# Mutating a minibinder against a bacterial hydrogenase maturation protease

The target is a bacterial hydrogenase maturation protease: MKQPRSNEALRTVVIGLGNTILSDDGVGVYVARELRERLSRDSALESIDVIEAELAGLDMMEILSGYDRAVIVDSIELGGFEPGTVFRLSPDDFRTTPRLASFHDIDLVTALELGRRLDLEMPSEVVIYAVQAEDTLTLGEGCTPAVEAVRERLVNEIEQYISGDIRNRVSIDLCFRKS

The starting minibinder is: MTLKEQFEIGYDGAVAAMKRNGASEELIELVKKIMRKNEPAITNASTPEQLKEGHTEVVRQLLQHPETSLRNLYIAYKAIKQAFDDMIEFLRQQ

In silico complex, binder last:
């Protein structure tokens, strides 16, 4: 039997992280909301779960158990990068990149490791899309112009990524990779 | 009662639970050391979210010790989680 049978519908969860009342801190949630709407319109992708949360923590271990793939969307604040820069990260990047040590999604990495050590069925494919924020402290809904400018492109890129196992499995260009 | 006092109750409860469930003495001493090392940050928490951060840090430090068996790790995880859940509940009642 050919390999893409059941894998055409990888059990996938999209998690938008952040707080929509703190300017750019809401970007992950806004992207997740747009994805939820788009995925619900595509019968091939409508079964993909979309979750919003303010923070990732150890309770994410239980939420992630049973999925093959997790896509995380969040904001990040790394010195030396323009607001709106998008990073495509993996759990391994947190182990090999000291500048990520204070990024709060490292708690999600701990949850993944714990789940694997406890022999839970954790996702083997985890991708984190992190958007360089300009302002995460001003109270208010909506993102700064620089972060807002990349939202639609990021939504399109994530949708293309999660649909690639079905449509474009042979060749996938790198998106928003590293700095 | 203070969060520091609640921490001490949780600490003692976690040790007792690990002993009751047959965790190795080596693991129990490791968990005691990690929890004491992180006590200042944990007992300075003022929100449930800060306690969740402390919980994650304790677990992260535990995971850096690769000799832990699956059974021992599960026992320690449950004992630690109960201590933090109790502290979170304590803060919510304030």
């Amino acid at each position: 039997m050919k390999q893409p049978r059941s894998n055409e519908a990888l059990r996938t969860v999209v998690i938008g992280l952040g707080n929509t009342i703190l300017s750019d801190d809401g970007v992950g949630v806004y992207v997740a909301r747009e994805l939820r709407e788009r995925l619900s319109r595509d019968s091939a992708l409508e079964s993909i779960d979309v979750i919003e949360a303010e923070l990732a923590g150890l309770d994410m271990m239980e939420i992630l158990s049973g999925y093959d793939r997790a896509v995380i969307v969040d904001s990040i604040e790394l010195g030396g990068f323009e607001p709106g820069t998008v990073f495509r990260l993996s759990p391994d990047d947190f182990r090999t990149t000291p500048r990520l040590a204070s990024f709060h999604d490292i708690d999600l990495v701990t949850a993944l490791e714990l789940g694997r050590r406890l022999d839970l069925e954790m996702p083997s494919e985890v991708v984190i899309y992190a958007v360089q924020a300009e302002d995460t402290l001003t109270l208010g809904e909506g993102c700064t112009p620089a972060v807002e400018a990349v939202r639609e492109r990021l939504v399109n890129e994530i949708e293309q990524y999660i649909s690639g196992d079905i449509r474009n499995r042979v060749s996938i260009d790198l998106c928003f990779r590293k700095s | 009662m203070t969060l520091k006092e609640q921490f001490e109750i949780g600490y003692d409860g976690a040790v007792a639970a690990m002993k009751r469930n047959g965790a190795s003495e080596e693991l129990i001493e490791l968990v005691k050391k990690i929890m004491r090392k992180n006590e200042p940050a944990i007992t300075n928490a003022s929100t449930p979210e800060q306690l969740k951060e402390g919980h994650t840090e304790v677990v992260r430090q535990l995971l850096q010790h690769p000799e832990t068996s699956l059974r021992n790790l599960y026992i320690a995880y449950k004992a630690i989680k109960q201590a933090f859940d109790d502290m979170i509940e304590f803060l919510r009642q304030q």

All structures and outcomes here are computed predictions, and none comes from a binding experiment.

Trial 1. Mutating binder lysine 52 to aspartate and tyrosine 74 to methionine gives a design far inferior by the score to the starting one, which remains the current lead. Lys52 had grazed target Asp59, and Tyr74 had rested against target Leu118; the variant cannot be placed reliably. An aspartate near Asp59 may be repelled, and methionine may cover Leu118 less well than a ring does, but the two effects cannot be separated.

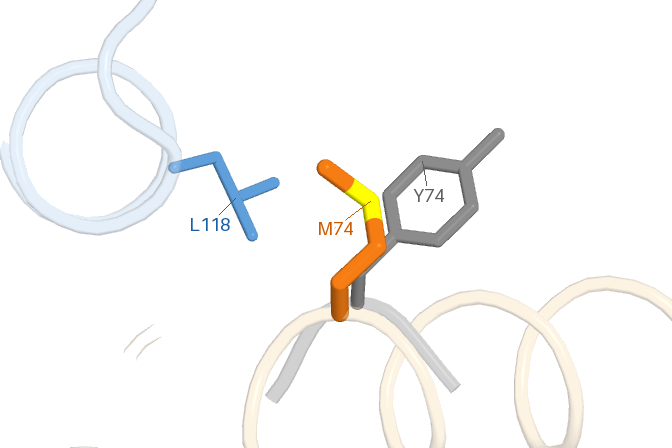
Binder tyrosine 74 to methionine beside target Leu118, with the old side chain gray, the new one orange and the target residue blue. Throughout, dashed lines are the polar contacts of just the one model drawn; a bond that most other predictions lack is treated as absent in the text.

Trial 2. Changing binder glutamate 53 to asparagine and proline 66 to valine proves far inferior to the current lead. Glu53 had no consistent partner, and Pro66, in a loop, only brushed target Arg117. These contacts do not explain why the variant lacks a dependable binding position, though proline's rigidity may help shape the loop.

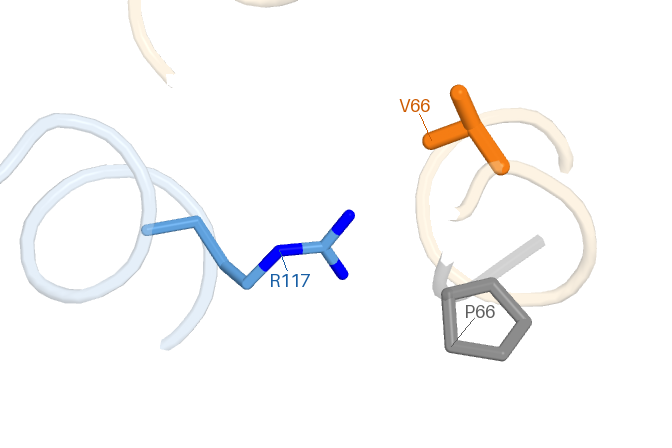
Binder proline 66 to valine near target Arg117, overlaid on the earlier design's pose.

Trial 3. With binder histidine 65 changed to threonine and leucine 73 to alanine, the result is greatly inferior by the score. His65 had only skimmed target Arg117, whereas Leu73, on helix 4, had nestled among target Leu114, Arg117 and Leu118. No trustworthy complex emerges. Alanine probably leaves a hollow against this target helix, although the loop mutation may contribute.

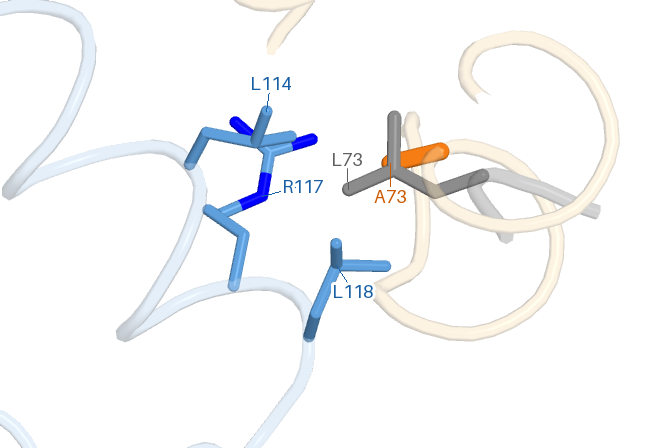
Binder leucine 73 to alanine with target Leu114, Arg117 and Leu118, overlaid on the earlier pose.

Trial 4. Binder arginine 60 to glutamate, paired with tyrosine 74 to leucine, is inferior by a wide margin. In the current lead, Arg60 lightly touches target Thr110 and Tyr74 lies against target Leu118. The variant's placement is too uncertain to read new contacts. The charge reversal on helix 3, the loss of the aromatic ring, or both could be responsible.

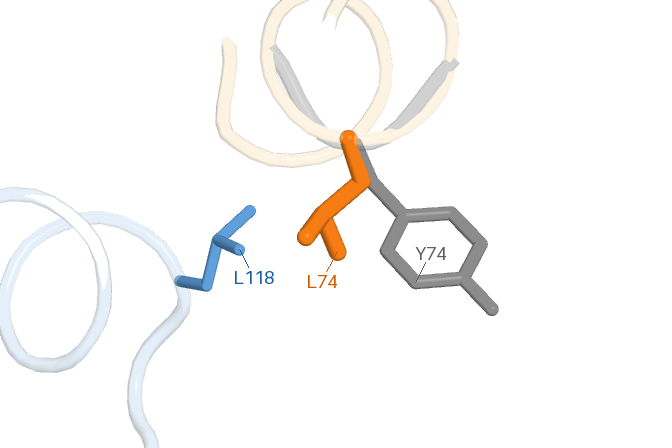
Binder tyrosine 74 to leucine beside target Leu118, overlaid on the earlier pose.

Trial 5. Mutating binder leucine 70 to isoleucine and leucine 73 to arginine leaves the design far inferior by the score. Leu70 had leaned on target Leu118 and Asp119, next to the patch covered by Leu73, and the variant has no well-defined position. Isoleucine preserves hydrophobic character, so arginine is the likelier cause: it would bring a positive charge against the target's leucines and close to its Arg117.

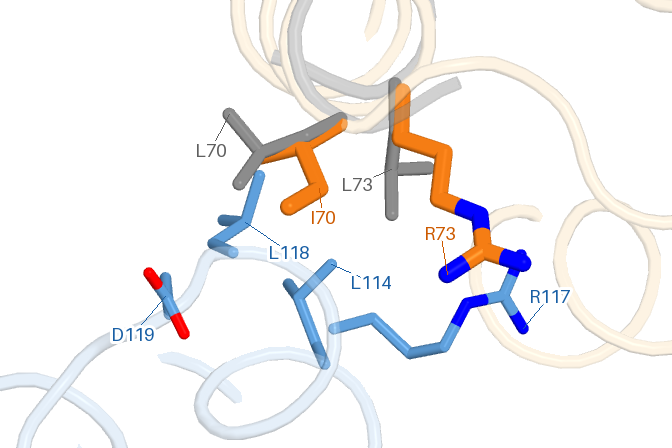
Binder leucine 73 to arginine and leucine 70 to isoleucine with target Leu114, Arg117, Leu118 and Asp119, overlaid on the earlier pose.

Trial 6. The combination of binder leucine 63 to alanine and leucine 70 to glutamate is greatly inferior to the current lead. Leu63, on helix 3, had fitted against target Glu113, Leu114 and Arg117, with its backbone hydrogen-bonded to Arg117. The prediction no longer settles on a complex. Plausibly, alanine removes too much packing surface, while glutamate puts a negative charge beside target Asp119.

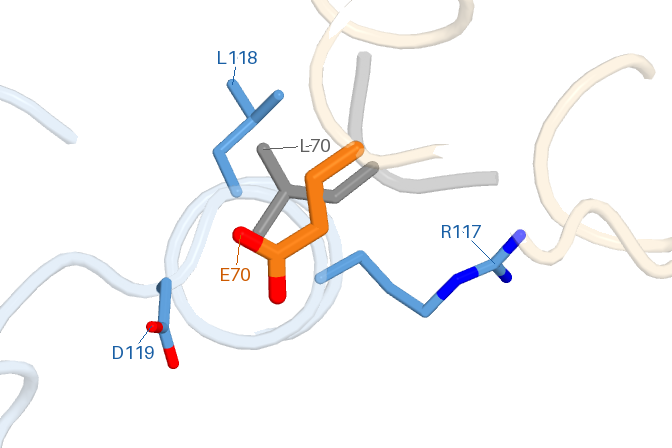
Binder leucine 70 to glutamate with target Arg117, Leu118 and Asp119, overlaid on the earlier pose.

Trial 7. Changing binder glutamate 49 to glutamine and threonine 68 to valine gives a design superior by the score, and it becomes the current lead. Glu49 had no consistent contact, but Gln49 packs against target Leu55, perhaps because a neutral amide sits more easily beside a leucine. Where Thr68 only grazed target Arg117, Val68 forms a backbone hydrogen bond to it, suggesting that valine acts through the loop's shape. Either mutation could account for the gain.

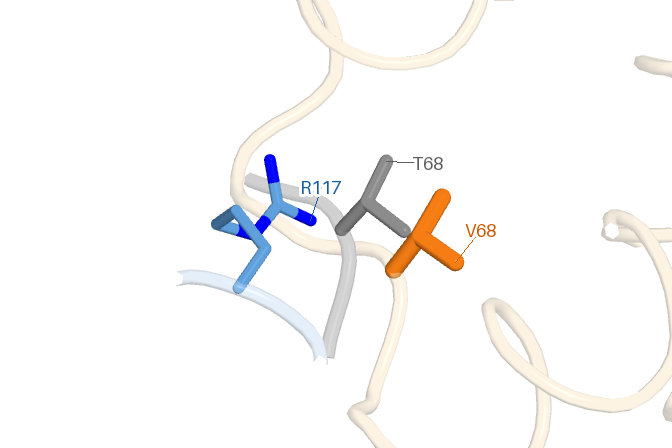
Binder threonine 68 to valine beside target Arg117.

Trial 8. Binder valine 59 to glutamine, together with tyrosine 74 to leucine, is far inferior to the current lead. Val59 had touched target Leu58 and Leu114, but Gln59 reaches only Leu58, and binder His65 loses a backbone hydrogen bond to target Arg117. Leu74 still meets target Leu118. A polar group between two leucines is a plausible cause, yet Leu74 also appears in trial 4 and cannot be cleared.

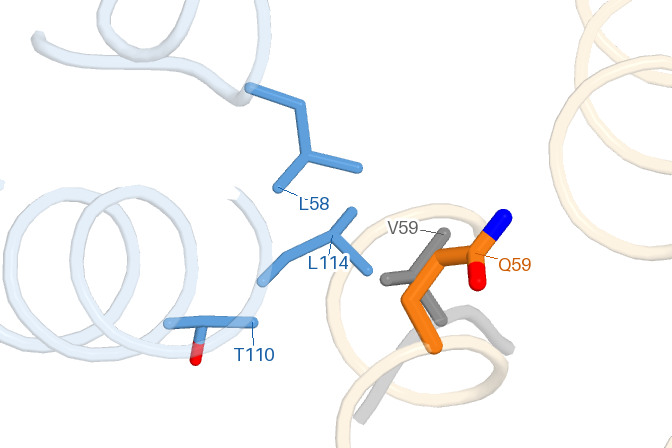
Binder valine 59 to glutamine with target Leu58, Thr110 and Leu114.

Trial 9. With binder glutamate 53 changed to histidine and isoleucine 88 to valine, the design is superior by the score, and both mutations join the current lead. Glu53 had scarcely reached target Asp107, whereas His53 packs against it and forms a hydrogen bond. Replacing a like charge with a hydrogen bond donor probably helps. Position 88 has no consistent target contact before or after, though an indirect contribution is possible.

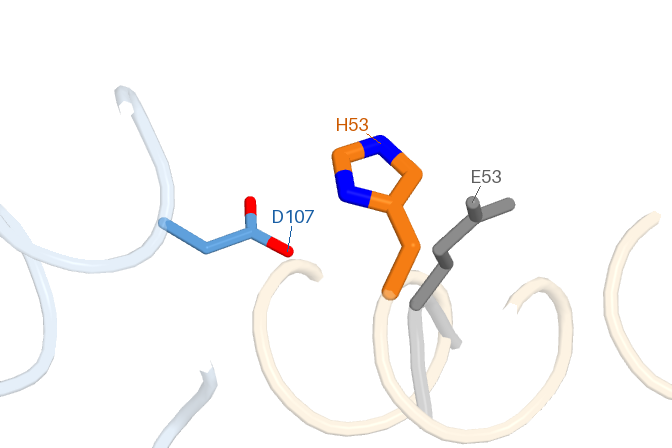
Binder glutamate 53 to histidine beside target Asp107.

Trial 10. Mutating binder histidine 53 to asparagine and leucine 63 to isoleucine yields an inferior design. The shorter Asn53 loses the hydrogen bond to target Asp107 and hardly touches it. Ile63 keeps the contacts with target Glu113 and Leu114 and the backbone bond to Arg117, but no longer packs against that arginine. Both losses may matter.

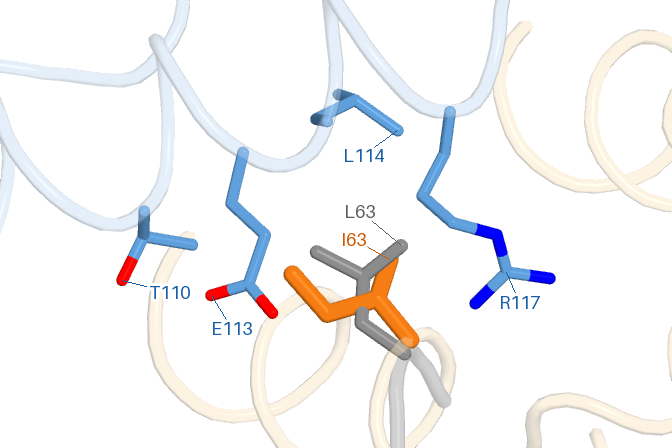
Binder leucine 63 to isoleucine with target Thr110, Glu113, Leu114 and Arg117.

Trial 11. Binder leucine 63 to methionine plus leucine 70 to methionine comes out about level by the score, so the current lead is kept. Met63 gives up packing against target Arg117 but retains the backbone bond to it and the contacts with Glu113 and Leu114. Met70 meets target Leu118 as leucine did. Elsewhere, binder Arg60 gains contact with target Thr110, and binder Tyr77 with target Leu58, possibly compensating. Flexible hydrophobic side chains seem acceptable at both positions.

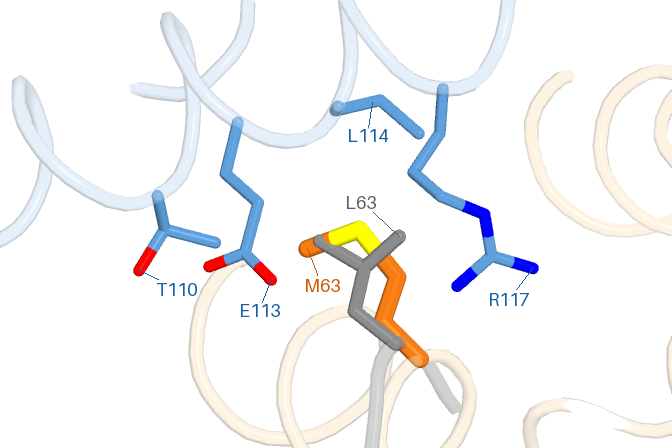
Binder leucine 63 to methionine with target Thr110, Glu113, Leu114 and Arg117.

Trial 12. Changing binder histidine 53 to tyrosine and leucine 73 to aspartate makes the design far inferior. Tyr53 still lies against target Asp107, without the hydrogen bond. Asp73 forms a salt bridge with target Arg117 but abandons the packing against Leu114, Arg117 and Leu118, and binder Val68 loses its backbone bond to Arg117. The new charge pair apparently cannot repay these combined losses.

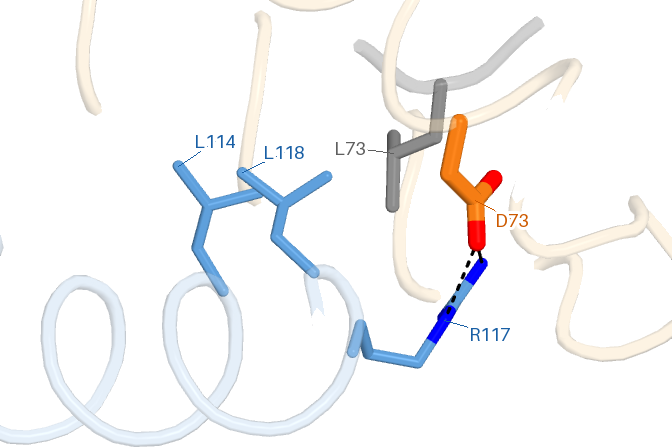
Binder leucine 73 to aspartate with target Leu114, Arg117 and Leu118.

Trial 13. A variant carrying binder leucine 73 to lysine and tyrosine 77 to proline is greatly inferior by the score. Tyr77 had covered target Met61, Leu114 and Leu118 and hydrogen-bonded to Glu62, sharing both leucines with binder Leu73. No reliable binding arrangement remains. Proline removes the ring and probably distorts helix 4, while lysine would bring charge into a hydrophobic patch.

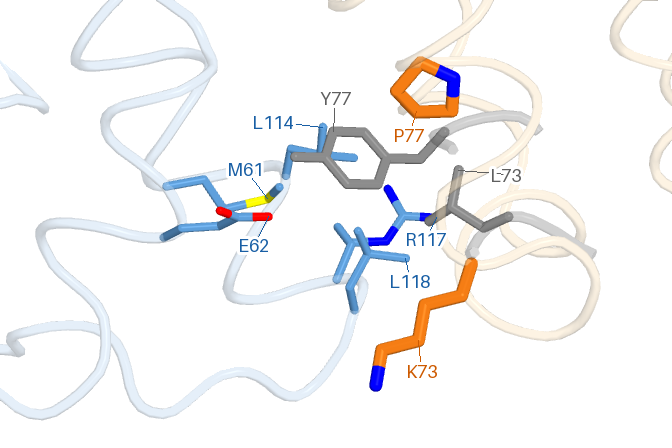
Binder tyrosine 77 to proline and leucine 73 to lysine with target Met61, Glu62, Leu114, Arg117 and Leu118.

Trial 14. Binder leucine 63 to phenylalanine, combined with tyrosine 77 to lysine, is inferior by a large margin. Both original residues had pressed against target Leu114, and the variant cannot be positioned with confidence. Phenylalanine may be too bulky and rigid for a site that accepts methionine, and lysine, although it could pair with target Glu62, lacks tyrosine's broad packing face.

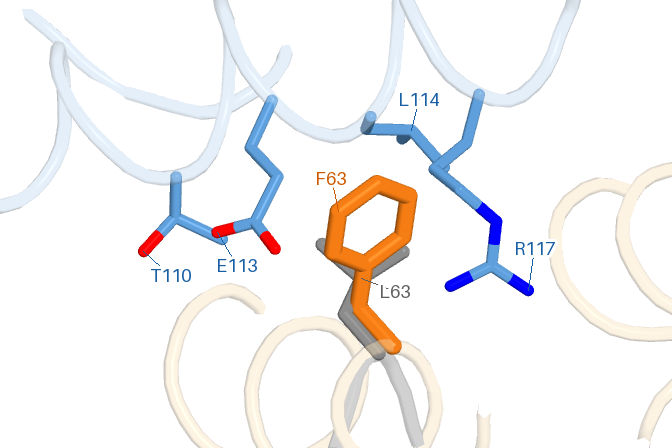
Binder leucine 63 to phenylalanine with target Thr110, Glu113, Leu114 and Arg117, overlaid on the earlier pose.

Trial 15. Mutating binder leucine 63 to asparagine and valine 68 to tyrosine produces a design far inferior to the current lead. Both positions had held target Arg117 through backbone hydrogen bonds, and the variant's placement is now uncertain. Polar asparagine is probably a poor partner for target Leu114, and a large tyrosine might reshape the loop.

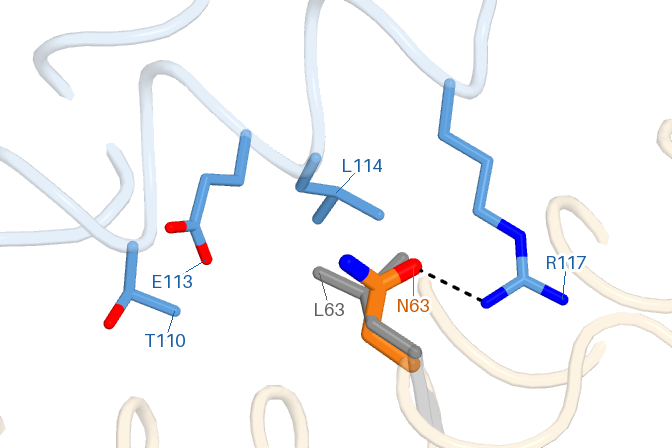
Binder leucine 63 to asparagine with target Thr110, Glu113, Leu114 and Arg117.

The best design overall comes from trial 9. It carries glutamate 49 to glutamine, glutamate 53 to histidine, threonine 68 to valine and isoleucine 88 to valine. It is far superior to the start by the score, and its interface is predicted with confidence.

Its sequence is: MTLKEQFEIGYDGAVAAMKRNGASEELIELVKKIMRKNEPAITNASTPQQLKHGHTEVVRQLLQHPEVSLRNLYIAYKAIKQAFDDMVEFLRQQ

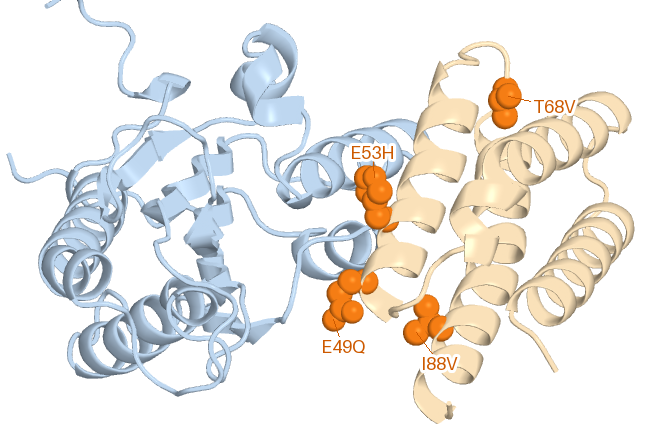
The final complex, with the target pale blue, the binder pale orange and the side chains that differ from the start as orange spheres.

The predictions favor a binder that covers target Leu58, Leu114 and Leu118 with largely hydrophobic side chains. Binder Val59, Leu63, Leu70, Leu73, Tyr74 and Tyr77 do this, with His55 and Thr56 adding contact at target Leu58. Methionines are tolerated together at 63 and 70, while leucine at 73 and tyrosines at 74 and 77 are the safest choices, since every variant replacing one is far inferior.

Around this core, the predictions favor a neutral glutamine at binder position 49 beside target Leu55, a histidine at 53 bonding to target Asp107, and Tyr77 bonding to target Glu62. They also favor a loop that offers target Arg117 the backbone of binder His65 and Val68, alongside that of Leu63.

They disfavor small or charged residues at binder position 73, polar ones at 59 or 63, alanine or a bulky ring at 63, proline or lysine at 77, and acidic residues facing target Asp59, Asp107 or Asp119. Because every mutation is tested with a partner, each of these single-position preferences remains an inference.